Sequence variants of a minibinder against a bacterial hydrolase

The target was a bacterial hydrolase, or possibly one domain of it, with the sequence: MDRKRVIYIDVDDTLIRTVGTTQIPMPASVDFVRRMHAAGHTLYCWSRGGGDYSRDVATSLGIADCFTGFLPKPDICLDDRGDKLLDYCDVILPSNAANH

The starting minibinder had the sequence: SLLKEKEYKKKIKEHMLGLRDMVEFYEIGLKRAGGPKLSPQDLKVIKNNLGPVEKMLAKVEARGEDPKLVKKVKKFIKEVKAQ

Predicted structure:
């Protein structure tokens, strides 16, 4: 059995695309969230817009139950790895979500 | 002006992307539901966006940019309204 991962999912330009004032779901990313949750991974939803915003969007998309938590993105990271704190993290662009 | 036309072309491209995303969301949702009908939650998400989708479709259709997309979106709207 593959190791269960912790996955952070962005909101804007990841789960939704905003066209004017309308938030259109990005289907490959929404599907990725559902597949990763079904596979037993731990998911967090985070945004520069904050944790409440992250929760509201995920709720509107019917995927809030896939997430363990909803977070703001950090302004400051106190970390001994400095600017390399994400070197151990696989980064997936939304355009590639269907390939994982 | 050229600036206004450039801004309008950008908005039409954004509309086309949004329309493609809505159709794909529908198609994936049908596969997940295993049938010709969406789950209640996916249907609710789409129906909440139908007004905006119809407005975006009208603008894209008026430009004549992508008639295959226009046809696909019209079929999608008709199928959603029948549910």
């Amino acid at each position: 059995m593959d190791r269960k991962r912790v996955i952070y999912i962005d909101v804007d330009d990841t789960l939704i695309r905003t066209v004017g004032t309308t938030q259109i779901p990005m289907p490959a990313s929404v599907d990725f969230v559902r597949r990763m949750h079904a596979a037993g991974h731990t998911l967090y939803c985070w945004s520069r817009g904050g944790g409440d915003y992250s929760r509201d969007v995920a709720t509107s998309l019917g995927i809030a139950d896939c997430f363990t938590g909803f977070l703001p993105k950090p302004d400051i990271c106190l970390d001994d790895r400095g600017d390399k704190l994400l070197d151990y993290c696989d980064v997936i662009l939304p355009s590639n979500a269907a390939n994982h | 002006s050229l600036l206004k036309e450039k801004e309008y072309k950008k908005k039409i491209k954004e509309h086309m992307l949004g329309l493609r995303d809505m159709v794909e969301f529908y198609e994936i949702g049908l596969k997940r539901a295993g049938g010709p009908k969406l789950s209640p939650q996916d249907l609710k998400v789409i129906k909440n966006n139908l007004g905006p989708v119809e407005k975006m479709l009208a603008k894209v259709e008026a430009r004549g940019e992508d008639p295959k997309l226009v046809k696909k979106v019209k079929k999608f709207i008709k199928e959603v309204k029948a549910q």

All structures and changes in binding described here were computed predictions, and none was measured experimentally.

The first candidate carried M56T, in the binder's second helix, and was predicted to impair binding severely. In the starting design, M56 had rested against V19 and I24, hydrophobic residues on the target's strands. With threonine in its place, the binder could not be positioned reliably on the target. A short, polar side chain probably could not cover the surface that methionine had reached, and the starting design remained the parent sequence.

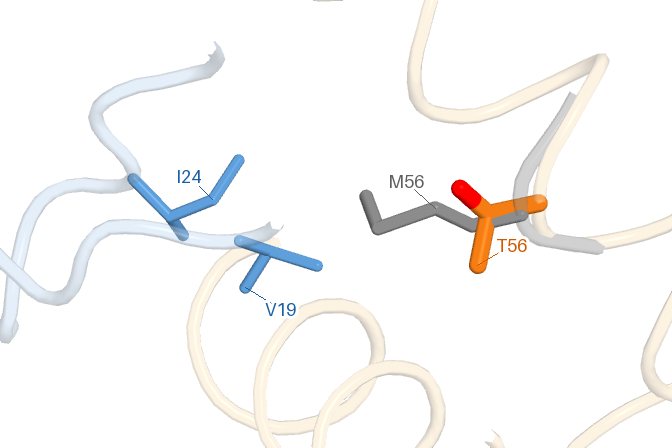
M56T laid onto the earlier design's pose, with the old side chain in gray, the new one in orange and target residues V19 and I24 in blue. Throughout, dashed lines are the polar contacts of just the one model drawn; the text follows the consensus of the predictions, so the two can differ.

With H15E, in the first helix, the modelled interaction became stronger. Histidine had packed against target V19, whereas glutamate only grazed it, so the contacts did not account for the gain. The edit was carried forward into the parent sequence.

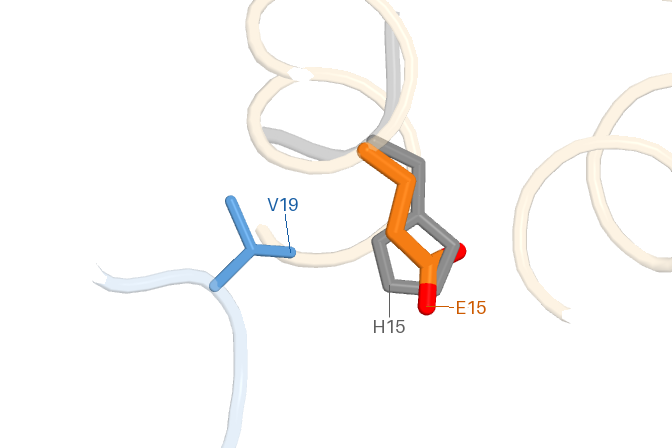
The H15E edit beside target residue V19.

N49V, in the second helix, was predicted to improve binding. The asparagine had made only glancing contact with the target strand from T22 to P25, while valine settled against T22. Its compact, nonpolar side chain may have suited the methyl group of that threonine better than a polar amide did. V49 joined E15 in the parent sequence.

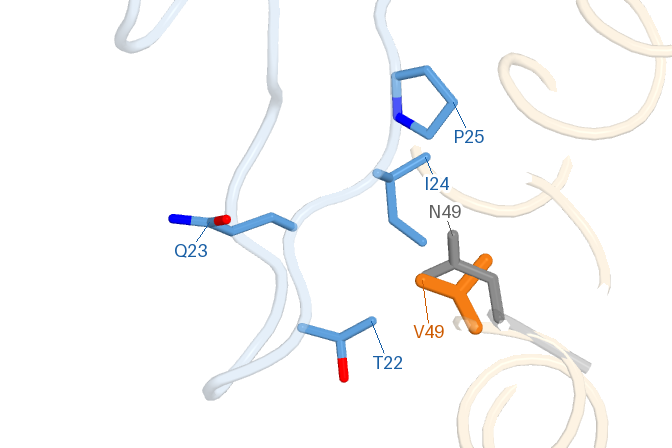
N49V alongside T22, Q23, I24 and P25 of the target.

The next candidate combined E15W, Q41N and V45M, and its modelled interaction was weaker. Tryptophan, like glutamate, hardly reached target V19. On the second helix, N41 exchanged packing against target G62 for hydrogen bonds to the backbone of T59 and S60, and M45 lay against target P25 and S60 where valine had met L61. Elsewhere, binder I28 lost contact with target P27, and binder M56 with target I24. The new interactions may have come at the expense of existing packing, but no single edit could be blamed, and none was kept.

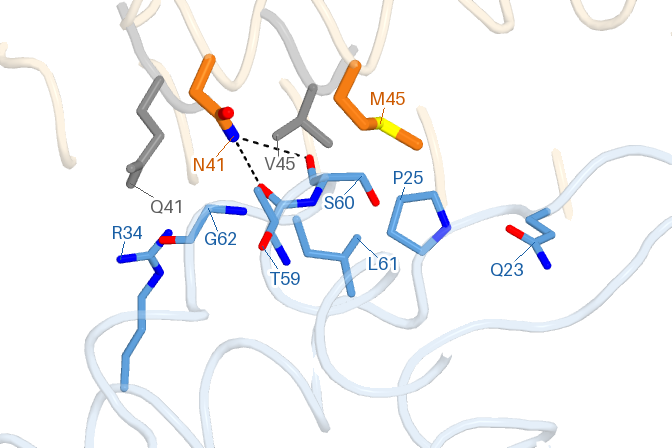
Q41N and V45M with nearby target residues, including P25, T59, S60, L61 and G62.

G18T, E24Y and F25V, made together in the first helix, were predicted to impair binding greatly. In the parent sequence, G18 had been just within reach of target R17, V19 and I24, while E24 and F25 lay against target P27 and P25, respectively. No dependable bound arrangement emerged for this candidate. Crowding at the former glycine and loss of the phenylalanine ring were both plausible causes, although the effects of the three edits could not be separated. All were discarded.

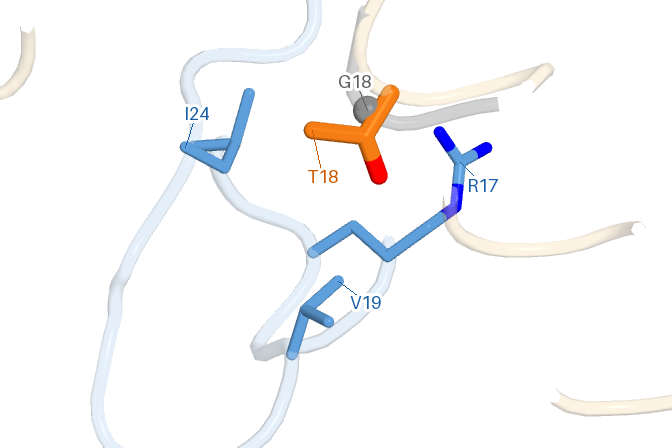
G18T near target residues R17, V19 and I24.

D21E left the predicted binding essentially unchanged. The aspartate, in the first helix, had formed a salt bridge with target R17 and packed against P27. Glutamate preserved both interactions, and its longer chain also lay along target R17 and M26. The added contact brought no evident advantage, so the parent sequence kept D21.

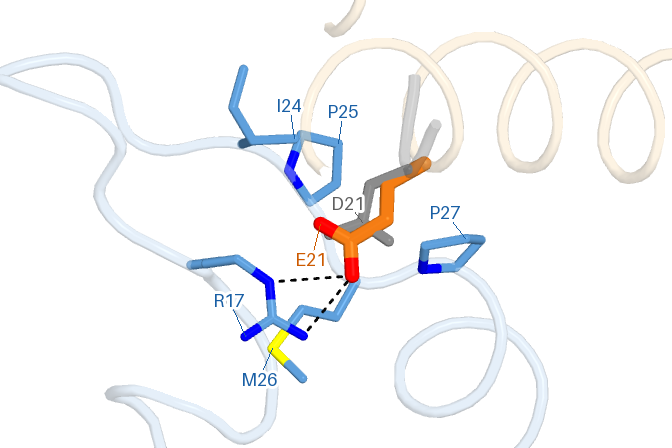
D21E among target residues R17, I24, P25, M26 and P27.

The modelled interaction was also about as strong with F25Y. Phenylalanine had rested on target P25, and tyrosine retained that contact while extending to P27 and V30. The site apparently had room for a hydroxyl group on the aromatic ring but gained little from it, and the edit was not adopted.

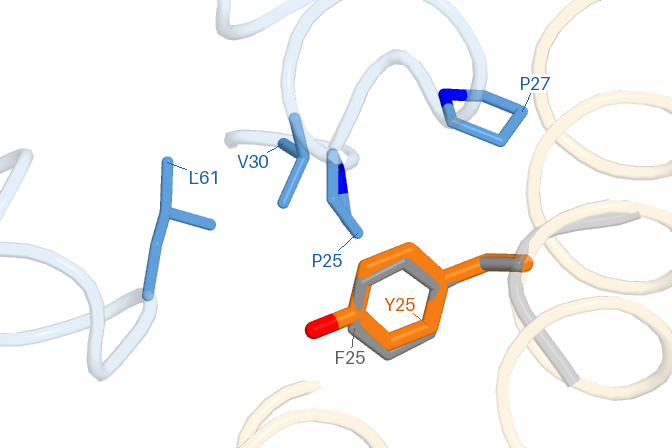
F25Y facing P25, P27, V30 and L61 of the target.

For D21I, the prediction was a large loss of binding strength. Isoleucine gave up both the salt bridge to target R17 and the packing on P27, touching I24 instead. Binder V45 gained contact with target P25, but binder M56 came away from target I24. A short, branched hydrocarbon seemingly offered too little to replace a side chain that spanned R17 and P27, and the parent sequence stood.

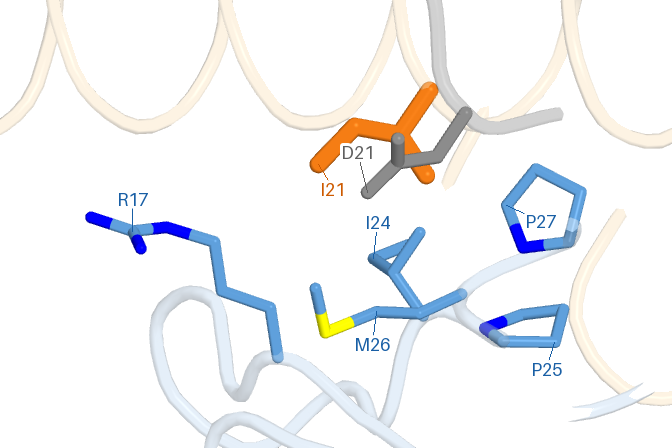
D21I with target residues R17, I24, P25, M26 and P27.

L17A, in the first helix, made no appreciable difference to the modelled interaction. Alanine packed against target R17 as leucine had, which suggested that the outer atoms of the leucine contributed little. The edit was not carried forward.

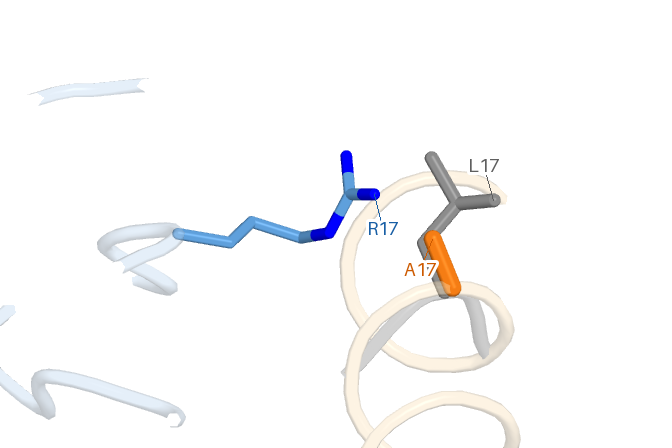
The binder's L17A edit next to the target's R17.

A candidate bearing D21W, Q41V and R63A was predicted to improve binding. Tryptophan could not form the aspartate's salt bridge, but it stayed in contact with target R17 and P27 and also covered I24 and M26, while binder L17 lost its contact with R17. On the second helix, V41 met target G62 as glutamine had, and position 63 had no persistent contact before or after. Broad packing by the indole ring was the likeliest source of the gain, although D21W was not tested alone. All three edits entered the parent sequence.

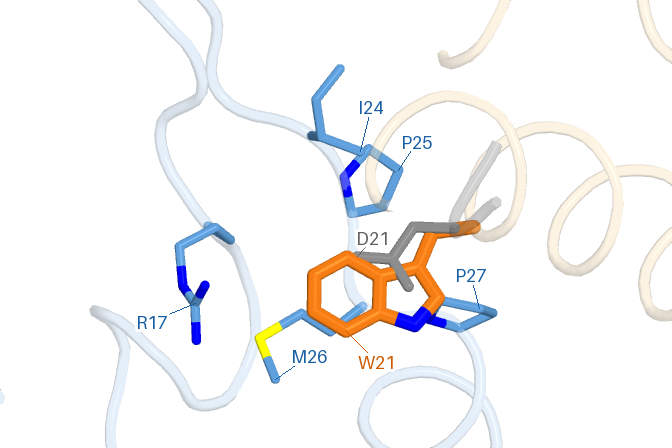
D21W set against R17, I24, P25, M26 and P27 of the target.

When F25V was made on its own, the modelled interaction became much weaker. Phenylalanine had lain across target P25 and P27 in the current parent sequence, and with valine the binder's placement became uncertain. Aromatic rings often stack well on proline, and valine was probably too small to bridge these residues. The edit was rejected, and its effect suggested that it could also have contributed to the earlier result with G18T and E24Y.

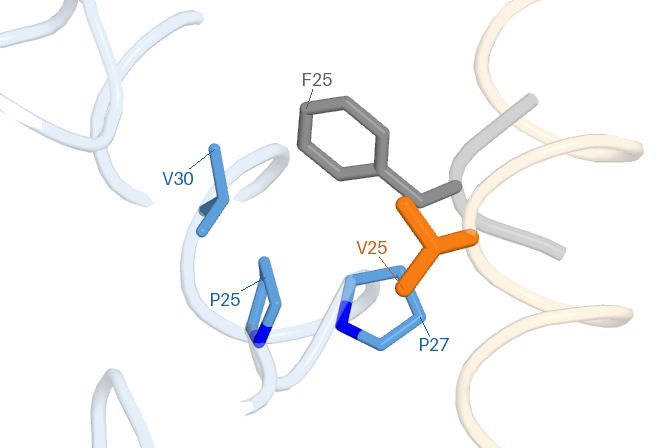
F25V near target residues P25, P27 and V30.

E24I was predicted to impair binding. Both glutamate and isoleucine packed against target P27 from the first helix, so the contacts offered no clear explanation. Loss of the negative charge or the introduction of a branched side chain may have mattered. The parent sequence retained E24.

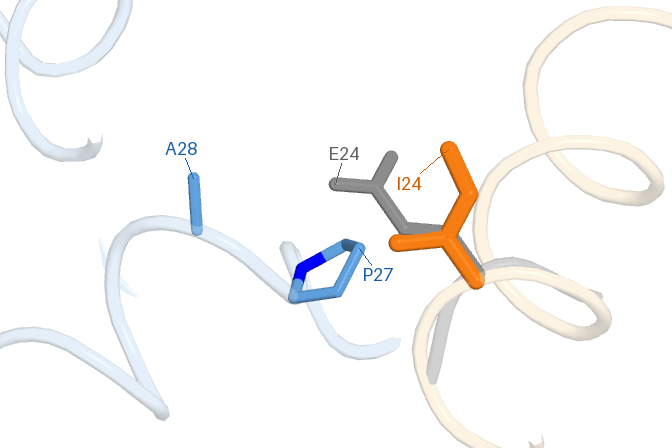
E24I beside P27 and A28 of the target.

Predicted binding stayed about level with L3K. This position lay near the start of the first helix, where neither leucine nor lysine made lasting contact with the target, consistent with its tolerance of an added charge. The edit was not taken up.

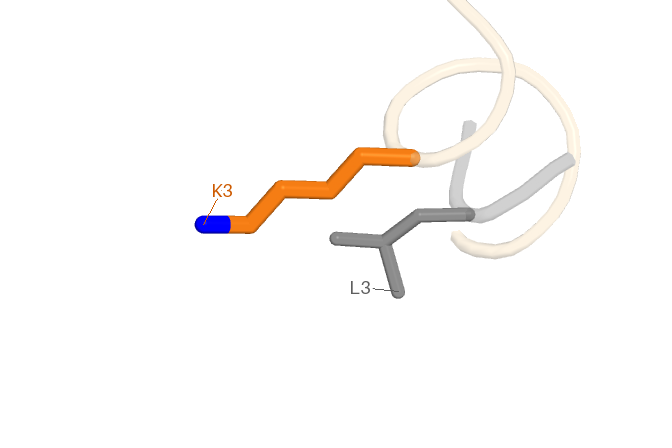
L3K, with no target residue close enough to be drawn.

The edit D42G weakened the modelled interaction sharply. Aspartate had linked the second helix to target R34 through a salt bridge, whereas glycine made no stable contact. The neighbouring binder residue V41 also lost its packing on target G62, although binder F25 gained contact with target V30. Removal of the charge pair, perhaps compounded by glycine's tendency to destabilize helices, probably loosened this part of the interface. D42 was kept.

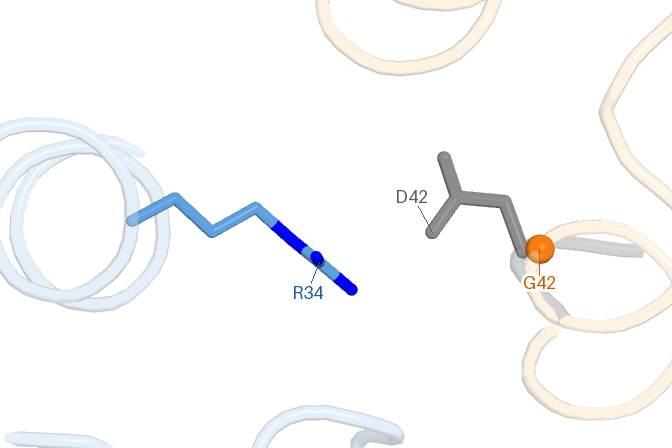
D42G opposite target residue R34.

With F25M, binding was predicted to be weaker. Methionine still reached target P25 and P27, but binder M56 lost a contact that it had with target T22 in the parent sequence. The penalty was smaller than for valine, as might be expected if a long, flexible side chain partly replaced the flat face of the ring. The parent sequence was unchanged.

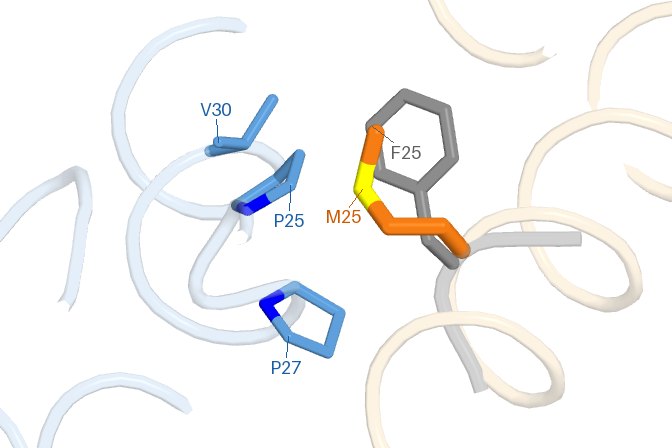
F25M with target residues P25, P27 and V30.

Together, W21M, M22I and F25W were predicted to impair binding severely. In the parent sequence, W21 had covered target R17, I24, M26 and P27, M22 had met target I24 and P25, and F25 had rested on target P25 and P27. The candidate yielded no trustworthy model of the complex. All three replacements were hydrophobic, which suggested that this face of the first helix depended on shape as well as nonpolar character, but their individual effects were unresolved. None was retained.

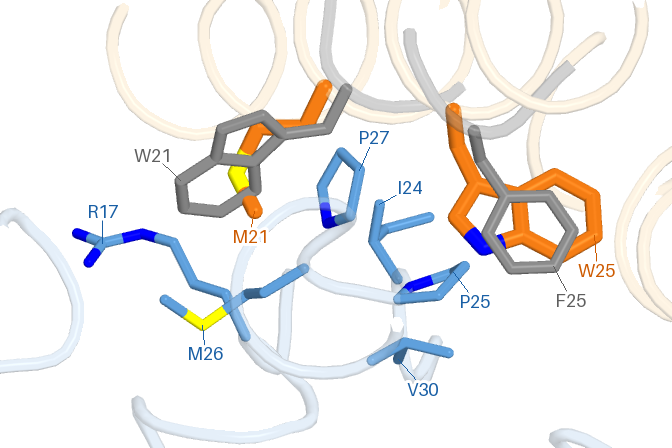
W21M and F25W amid target residues R17, I24, P25, M26, P27 and V30.

The best design overall carried H15E, D21W, Q41V, N49V and R63A. Its interface was modelled with confidence, and its predicted binding was far stronger than that of the starting design.

Its sequence was: SLLKEKEYKKKIKEEMLGLRWMVEFYEIGLKRAGGPKLSPVDLKVIKNVLGPVEKMLAKVEAAGEDPKLVKKVKKFIKEVKAQ

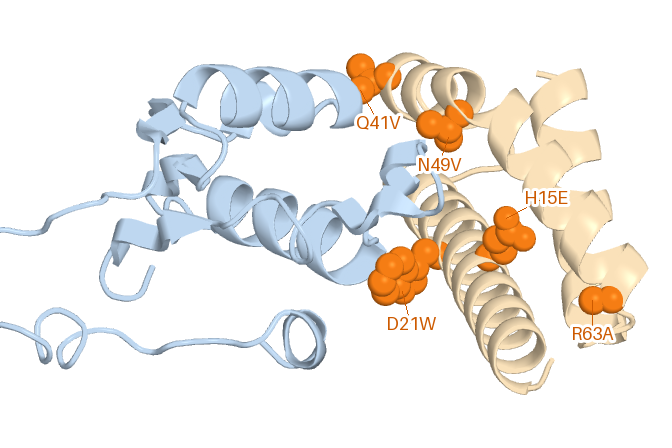
The whole final complex, with the target in pale blue, the binder in pale orange and the side chains that differ from the start as orange spheres.

Taken together, the predictions favored a binder whose first helix covered the target's I24 to P27 segment with large, well-fitted side chains: tryptophan at 21, methionine at 22 and phenylalanine or tyrosine at 25. Position 21 fared best when it reached both R17 and P27 of the target, whether as an acidic residue or, in the best design, as tryptophan. Glutamate was preferred to isoleucine at binder position 24 and to histidine at 15, for reasons the contacts left open. On the second helix, the predictions favored aspartate at 42 to pair with target R34, valine at 49 against target T22, and methionine at 56 to reach target V19, T22 and I24. Binder I28, V45 and P52 supplied further nonpolar packing, but were not varied individually.

The predictions weighed most heavily against short, branched residues at binder positions 21, 25 and 56, glycine at 42, and the joint replacement of W21, M22 and F25 that was tried here. Methionine at 25 was also disfavored. Neither added contacts nor greater hydrophobicity reliably strengthened the modelled interaction, which appeared to depend on matching each side chain's shape to its site while preserving the salt bridge to target R34.